The starting design is a 72-residue helical minibinder that sits against TusC, a sulfurtransferase complex subunit from Cellvibrionaceae.

Target sequence: MRRQLLFINRHSPYGESVARDALDAVMTAAAYDQHISLLFLDDGVFQLLVGQAPGSIAQKSLGASLPALPLYEVEDIYVHLGSLQARGLSPEDLILESVTLLDDAAVQALRARQDHILSF

Starting binder: SPSAQQYLDLIAEVVRQPPTDEERIAKGGALVAQSWMDGHEIDHDKLIRAAAGDSDLARRILREGLKILLRQ

This is the structural model for those sequences.
């Protein structure tokens, strides 16, 4: 059965276990051919900044893995606009080619479409 | 049916019991999967706390829960 799964990412890429745990869970679900959506909000938006310094921790985050995710059919990637605004960031600060910006109502609609939600 | 917090409390009890990590992962994973099937969101920060701060055990419990759910 193909389910709609939402992975919400709330932590910066420099939180060691959380970034790895989120990627591990996404890759596990992708191996079962599920429909996967990723939402970055709160400090999770920092995972998507252009020009992130290469470090072992940042290289293992979902944000650092973004270019490889389409190979596993993980292509529905969303960013909460309010989270960017609260942090003084703009869309130009992000890797925008692979992400869609959502306002509060669109985030609620995304959540409502999901069969299961995981928050990291 | 149990609330999300009641499932987390059951997971914490499983983690405190003296069985092997394999048993903790199997029983904890089943509780995670059941919580999802009851319509609850899984909050990984709370799962880590339920695993007594053991983030590696929490990750293994979560992965097992996903496998149990998605094999259905």
């Amino acid at each position: 059965m193909r389910r709609q799964l939402l992975f919400i990412n709330r932590h910066s890429p420099y939180g060691e276990s959380v970034a790895r745990d989120a990627l591990d869970a996404v890759m596990t679900a992708a191996a079962y051919d599920q429909h996967i959506s990723l939402l970055f909000l709160d400090d999770g938006v920092f995972q998507l900044l252009v020009g992130q310094a290469p470090g072992s921790i940042a290289q293992k985050s979902l944000g650092a893995s973004l270019p490889a995710l389409p190979l596993y059919e993980v292509e529905d990637i969303y960013v909460h606009l309010g989270s960017l605004q609260a942090r003084g960031l703009s869309p130009e600060d992000l890797i925008l080619e692979s992400v869609t910006l959502l306002d509060d109502a669109a985030v609620q609609a995304l959540r409502a479409r999901q069969d299961h939600i995981l928050s990291f | 049916s149990p609330s999300a917090q009641q499932y987390l409390d059951l997971i914490a009890e499983v983690v405190r019991q003296p069985p092997t990590d394999e048993e903790r992962i199997a029983k904890g994973g089943a509780l995670v999967a059941q919580s999802w099937m009851d319509g609850h969101e899984i909050d990984h920060d709370k799962l880590i706390r339920a695993a007594a701060g053991d983030s590696d055990l929490a990750r293994r419990i979560l992965r097992e829960g996903l496998k149990i759910l998605l094999r259905q």

The binder's fourth helix lays Leu62, Leu66 and Leu70 across a largely nonpolar patch that includes the target's Ala25, Ala29, Tyr32, Leu118 and Phe120. Alongside, binder Ile42 and His44 form backbone hydrogen bonds with a target strand at Ile117 and Ser119, while binder Trp36 rests on target His116 and Leu118. Several salt bridges complete the interface. All structures and outcomes here are computed, and only experiments could confirm them.

## Design 1: L66Y

Relative to the running best, which is the starting design, L66Y is predicted to bind far worse. In the binder's fourth helix, Leu66 fits among target Ala25, Thr28 and Leu118. With tyrosine, the model cannot place the binder reliably, so there are no new contacts to compare. A large ring with a polar tip may simply not fit here.

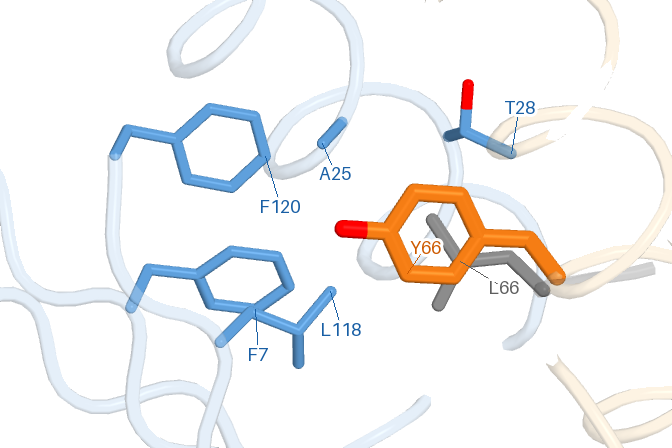
L66Y, with the old side chain in gray, the new one in orange, and target residues including Ala25, Thr28 and Leu118 in blue. Throughout, dashed lines are the polar contacts of just the one model drawn; the discussion ignores those that don't recur across predictions.

## Design 2: S55Y/L69G/L70F

For S55Y/L69G/L70F, all in the fourth helix, the prediction is reduced binding. Tyr55 reaches target Glu16 and Val18, where serine only grazed the surface. However, Gly69 gives up leucine's contact with target His116, and Phe70 no longer touches target Arg3. Glycine also tends to destabilize helices, though no single edit can be blamed.

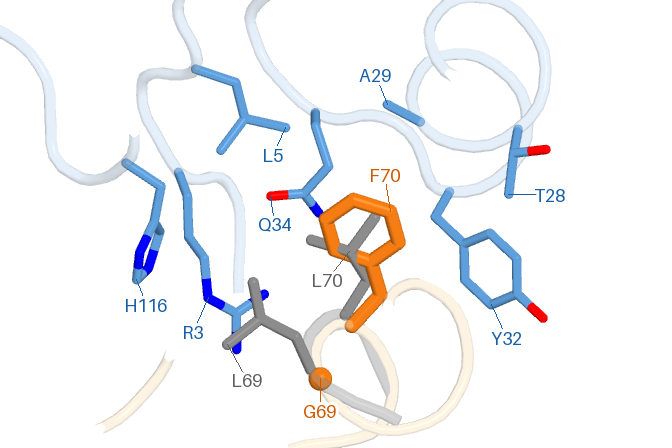
L70F and L69G near target Arg3, Tyr32 and His116.

## Design 3: E41W/L69W/Q72E

When E41W/L69W/Q72E is applied, binding is expected to weaken sharply. In the binder's loop, Trp41 trades glutamate's salt bridge with target Arg111 for contact with Leu118 and Phe120, and neighboring Ile42 loses its backbone bond to target Ile117. Trp69 adds contact with target Leu5, while position 72 stays peripheral. The added bulk may pull the loop out of alignment with the strand.

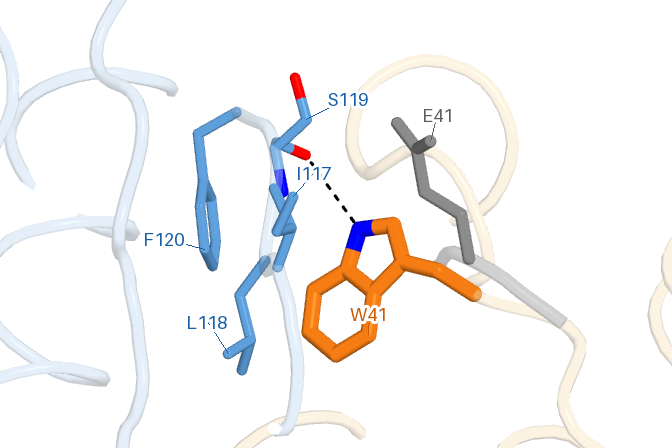
E41W beside target Ile117 through Phe120, with the old binder laid onto the new pose.

## Design 4: R59A

In the R59A variant, the binder's modelled hold is about the same. Arg59, in the fourth helix, pairs with target Asp21 but also sits near the positive target Arg20. Alanine still touches Asp21, and losing an attraction together with a repulsion may roughly cancel out. The edit is not kept.

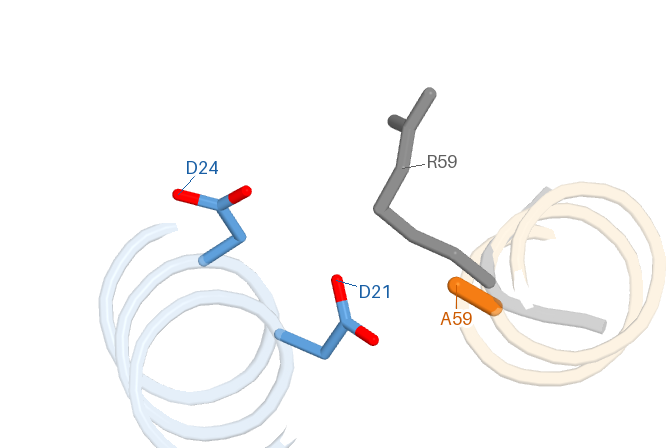
R59A beside target Asp21 and Asp24.

## Design 5: R63Y

The R63Y change is predicted to hurt. One helical turn along, Arg63 forms a salt bridge with target Asp24. Tyrosine instead lies against target Asp24 and Ala25 and hydrogen-bonds to the backbone of Asp21. Other contacts slip, including binder Leu66 against target Leu118, suggesting that the ring fits at its neighbors' expense.

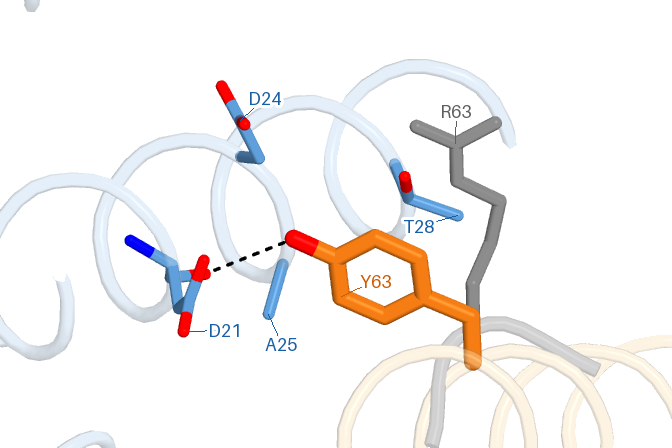
R63Y among target Asp21, Asp24, Ala25 and Thr28.

## Design 6: L62F/L70I/R71Y

Against the running best, L62F/L70I/R71Y is predicted to bind much worse. Along the fourth helix, Phe62 gains contact with target Ala25, Ile70 loses target Leu5, and Tyr71 lacks arginine's hydrogen bond to target Tyr32. Binder Ile42 also loses its backbone bonds to the target strand, so reshaping this helix face may unseat the loop.

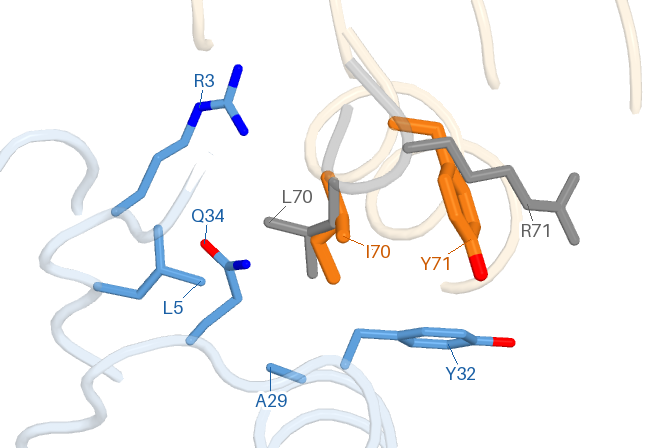
L70I and R71Y near target Arg3, Leu5 and Tyr32.

## Design 7: R59K

For R59K, the predicted call is weaker binding. Lysine keeps the salt bridge with target Asp21 but no longer touches Asp24. Binder His44 loses its hydrogen bond to Asp21, and binder Arg63 its salt bridge with Asp24. Those same losses came with R59A at no clear cost, so the contacts don't explain this result.

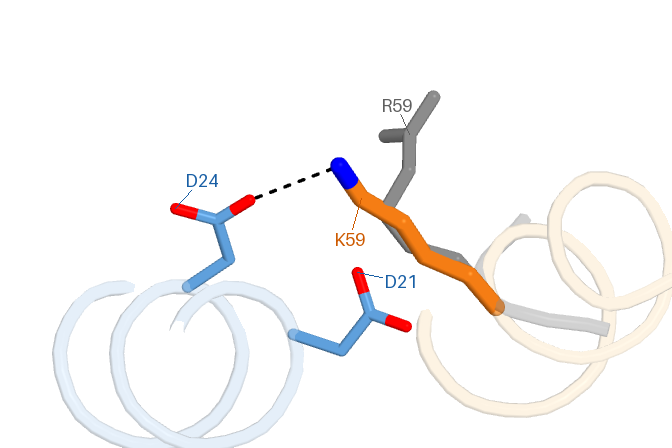
R59K beside target Asp21 and Asp24.

## Design 8: E41R/S55D/L66R

With E41R/S55D/L66R applied, predicted binding falls steeply, and no dependable arrangement of the complex emerges. Judging from the earlier structure, Arg41 would face the positive target Arg111, Asp55 would approach the negative target Asp21, and Arg66 would push a charge into the nonpolar patch. Any of these could contribute.

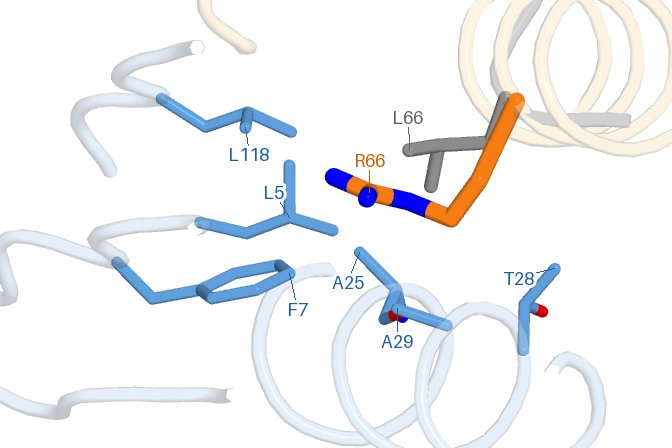
L66R laid onto the earlier design's pose, near target Ala25, Thr28 and Leu118.

## Design 9: H44K

In the H44K variant, the computed hold on the target is weaker. His44, in the binder's third helix, lies against target Asp21 and Phe120 and hydrogen-bonds to Asp21. Lysine makes a salt bridge there instead, keeping the Phe120 contact and the backbone bond to target Ser119. A flat ring may suit this spot better than a flexible charged chain.

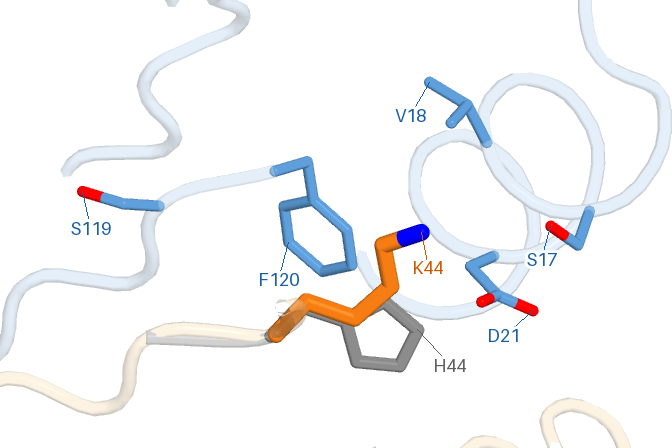
H44K near target Asp21, Ser119 and Phe120.

## Design 10: L62D

The L62D change seems to hurt predicted binding. Leu62 covers target Leu118 and Phe120, whereas aspartate reaches only Phe120, and binder Ile42 loses its backbone pairing with the strand. Taking a carboxylate out of water to lie on hydrophobic side chains is probably costly.

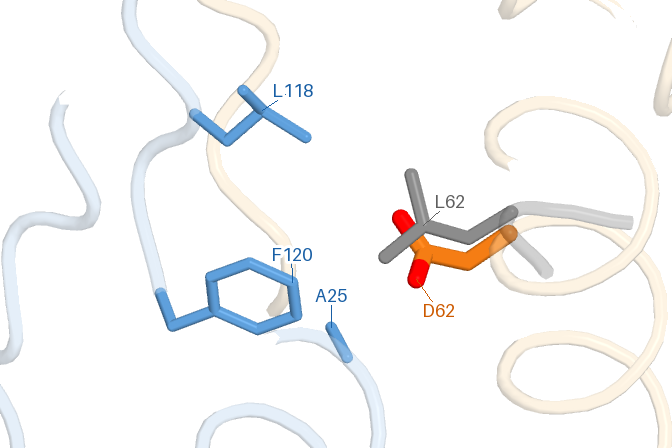
L62D near target Ala25, Leu118 and Phe120.

## Design 11: H44Y

Relative to the running best, still the starting design, H44Y is predicted to bind better. Tyrosine does what histidine did: it hydrogen-bonds to target Asp21, rests against Asp21 and Phe120, and keeps the backbone bond to Ser119. With the same partners, the gain has no obvious source, though the larger ring may fill the space more snugly. H44Y is carried forward.

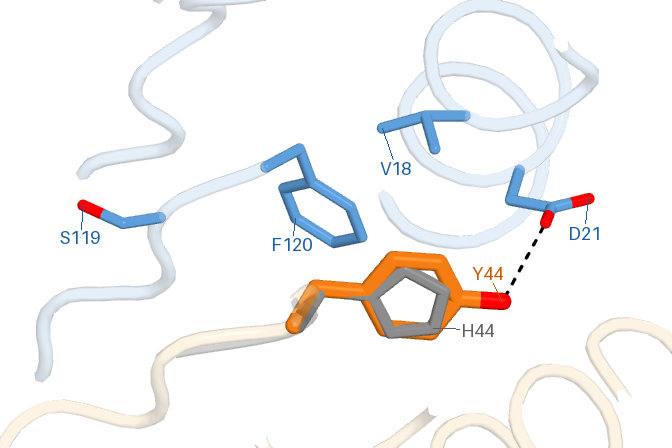
H44Y near target Val18, Asp21, Ser119 and Phe120.

## Design 12: E41D

For E41D, the prediction is essentially no change from the H44Y design. The shorter acid retains the salt bridge with target Arg111 and the contact with Ile117, dropping only a hydrogen bond to Ser119. That bond looks dispensable. The running best keeps Glu41.

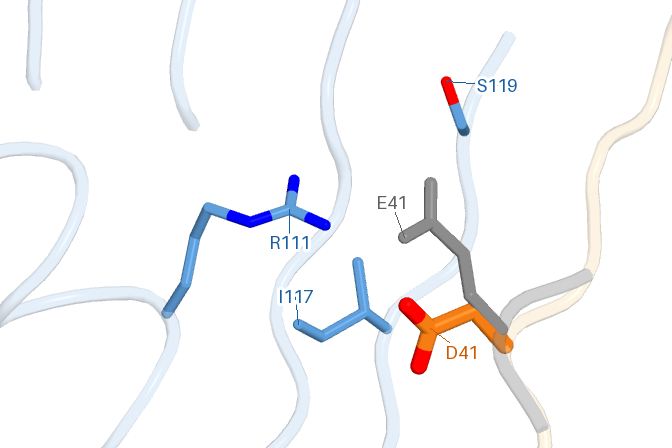
E41D beside target Arg111, Ile117 and Ser119.

## Design 13: I42E/D43E/D45H

When I42E/D43E/D45H is applied, binding is expected to weaken greatly. These edits span the junction of the binder's loop and third helix. Glu42 loses the backbone bonds to target Ile117 and Ser119. Glu43 still pairs with target Arg10, but His45 leaves target Arg10 and His11 for Val18 and Phe120. New salt bridges form elsewhere, apparently without making up for the disrupted strand pairing.

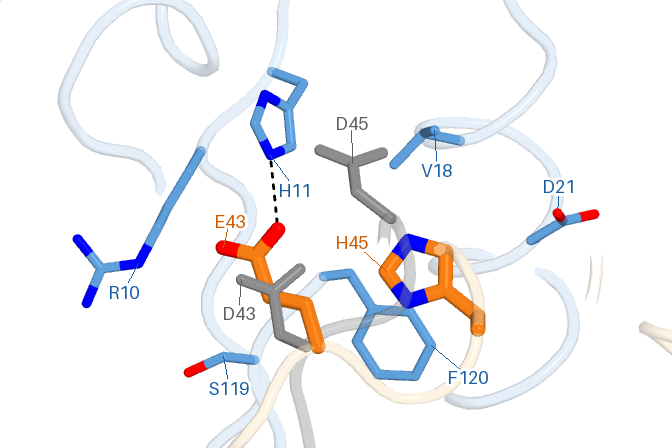
D45H and D43E near target Arg10, His11 and Phe120, with the old binder laid onto the new pose.

## Design 14: S55Q

In the S55Q variant, the binder's predicted hold is about unchanged. Ser55 only brushes target Ser17 and Asp21, while the longer glutamine hydrogen-bonds to Asp21. At the edge of an interface, such a bond may merely replace one made with water. Serine stays.

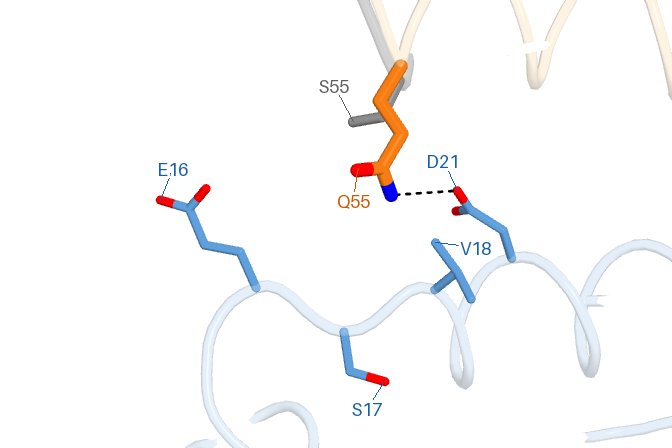
S55Q near target Glu16, Ser17, Val18 and Asp21.

## Design 15: W36Y/L62I/L66T

The W36Y/L62I/L66T combination is predicted to hurt. Tyr36 and Ile62 lean on the same target residues as before, although position 36 loses its backbone hydrogen bond to target His116. The small, polar Thr66 loses target Ala25 and hardly reaches Thr28 or Leu118. An underfilled patch is a plausible cause, but that edit is not tested alone.

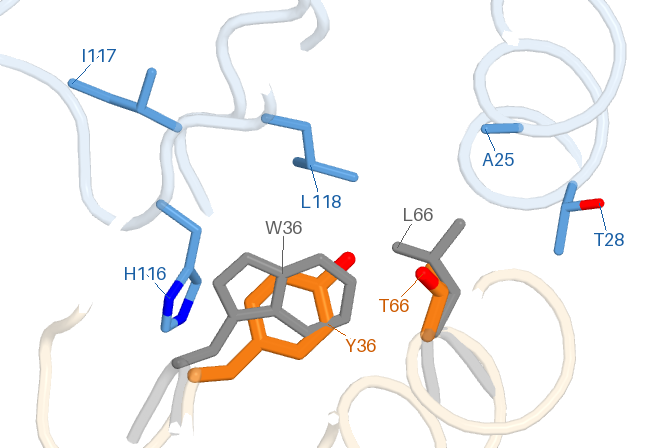
W36Y and L66T near target Ala25, Thr28, His116 and Leu118.

## Design 16: W36L

Compared with the running best, W36L is expected to bind better. In the binder's second helix, leucine keeps both the backbone bond and the side-chain contact with target His116. It releases target Leu118, which binder Ile42 now touches, so a smaller residue may let the loop settle closer. W36L joins H44Y in the running best.

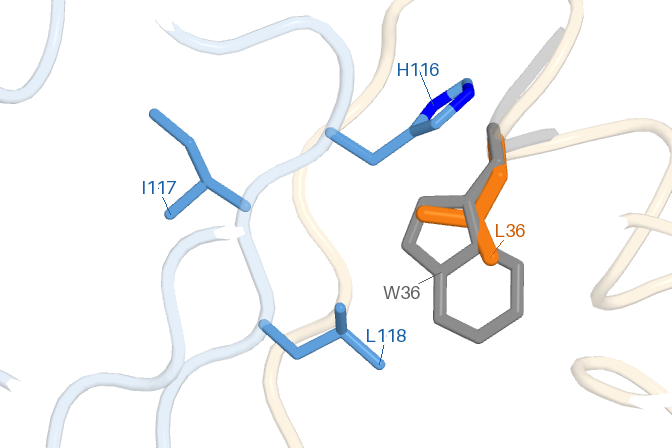
W36L beside target His116, Ile117 and Leu118.

## Design 17: Q34A

For Q34A, the predicted call is no real effect on binding. The binder's Gln34, in the second helix, makes no lasting contact with the target, and neither does alanine, which probably explains the indifference. The edit is not kept.

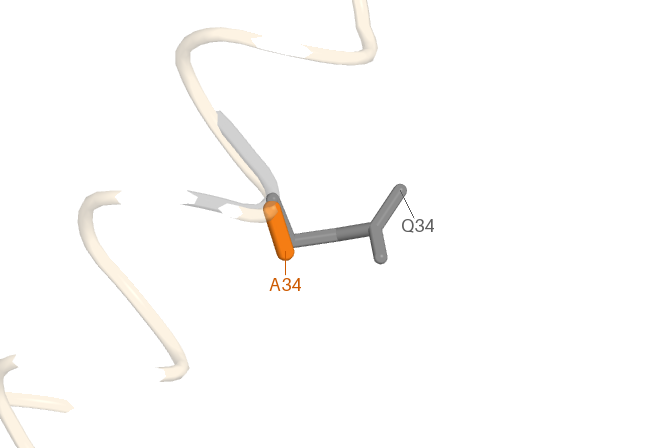
Q34A on the binder, with no target residue close enough to draw.

## Design 18: L62I

With L62I applied, modelled binding stays about level. Isoleucine keeps target Leu118 but lets go of Phe120, while binder Leu36 gains Leu118 and binder Leu66 reaches target Phe7. The interface seems able to rearrange around a hydrophobic residue of the same size. Leu62 is retained.

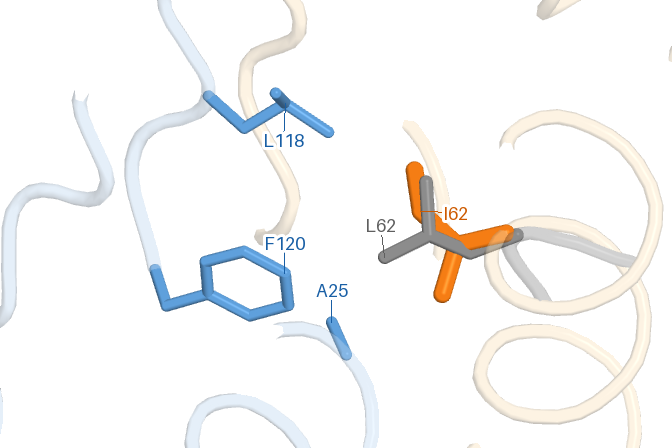
L62I near target Ala25, Leu118 and Phe120.

## Design 19: P19S/I25V/L69F

The P19S/I25V/L69F change is predicted to help. Near the end of the fourth helix, Phe69 keeps leucine's backbone bond to target Arg3 and its contact with His116, and now also lies against Arg3. Aromatic rings often sit well on arginine, which may outweigh binder Leu36 losing target His116 and binder Leu62 losing target Leu118. Positions 19, in a loop, and 25, in the second helix, have no stable target contact before or after, but could act through the fold. All three edits are carried forward.

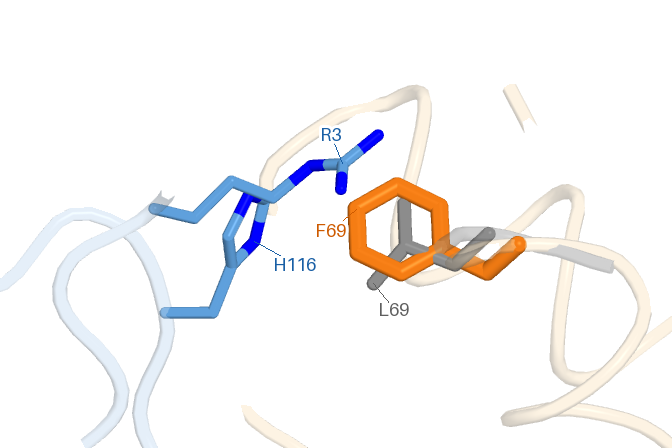
L69F beside target Arg3 and His116.

## What this target wants

The best design overall is P19S/I25V/W36L/H44Y/L69F. It has a confidently modelled interface and is predicted to bind far better than the start.

Final binder: SPSAQQYLDLIAEVVRQPSTDEERVAKGGALVAQSLMDGHEIDYDKLIRAAAGDSDLARRILREGLKIFLRQ

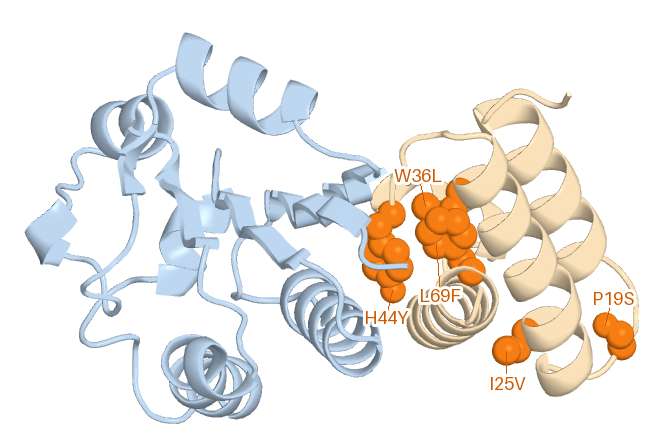
The whole final complex, with the target in pale blue, the binder in pale orange and the side chains that differ from the start as orange spheres.

The predictions favor a binder whose backbone at positions 42 and 44 pairs with target Ile117 and Ser119. Every design that loses some of this pairing fares worse. Beside it, they favor an acid of either length at 41, facing target Arg111, and tyrosine over histidine or lysine at 44, against target Asp21 and Phe120. At 36, leucine does better than tryptophan.

Along the fourth helix, they favor medium-sized hydrophobic side chains: leucine or isoleucine at 62 and leucine at 66. Leucine at 70 and phenylalanine at 69 also look suitable, though that evidence comes only from combined edits. Arginine at 63, opposite target Asp24, is preferred to tyrosine. Binder positions 34, 55 and 59 tolerate some change, although lysine at 59 lowers predicted binding.

The things to avoid are charge on the nonpolar patch, a ring as bulky as tyrosine at 66, and edits that draw the loop off the target strand. An extra hydrogen bond or salt bridge does not by itself ensure a better prediction.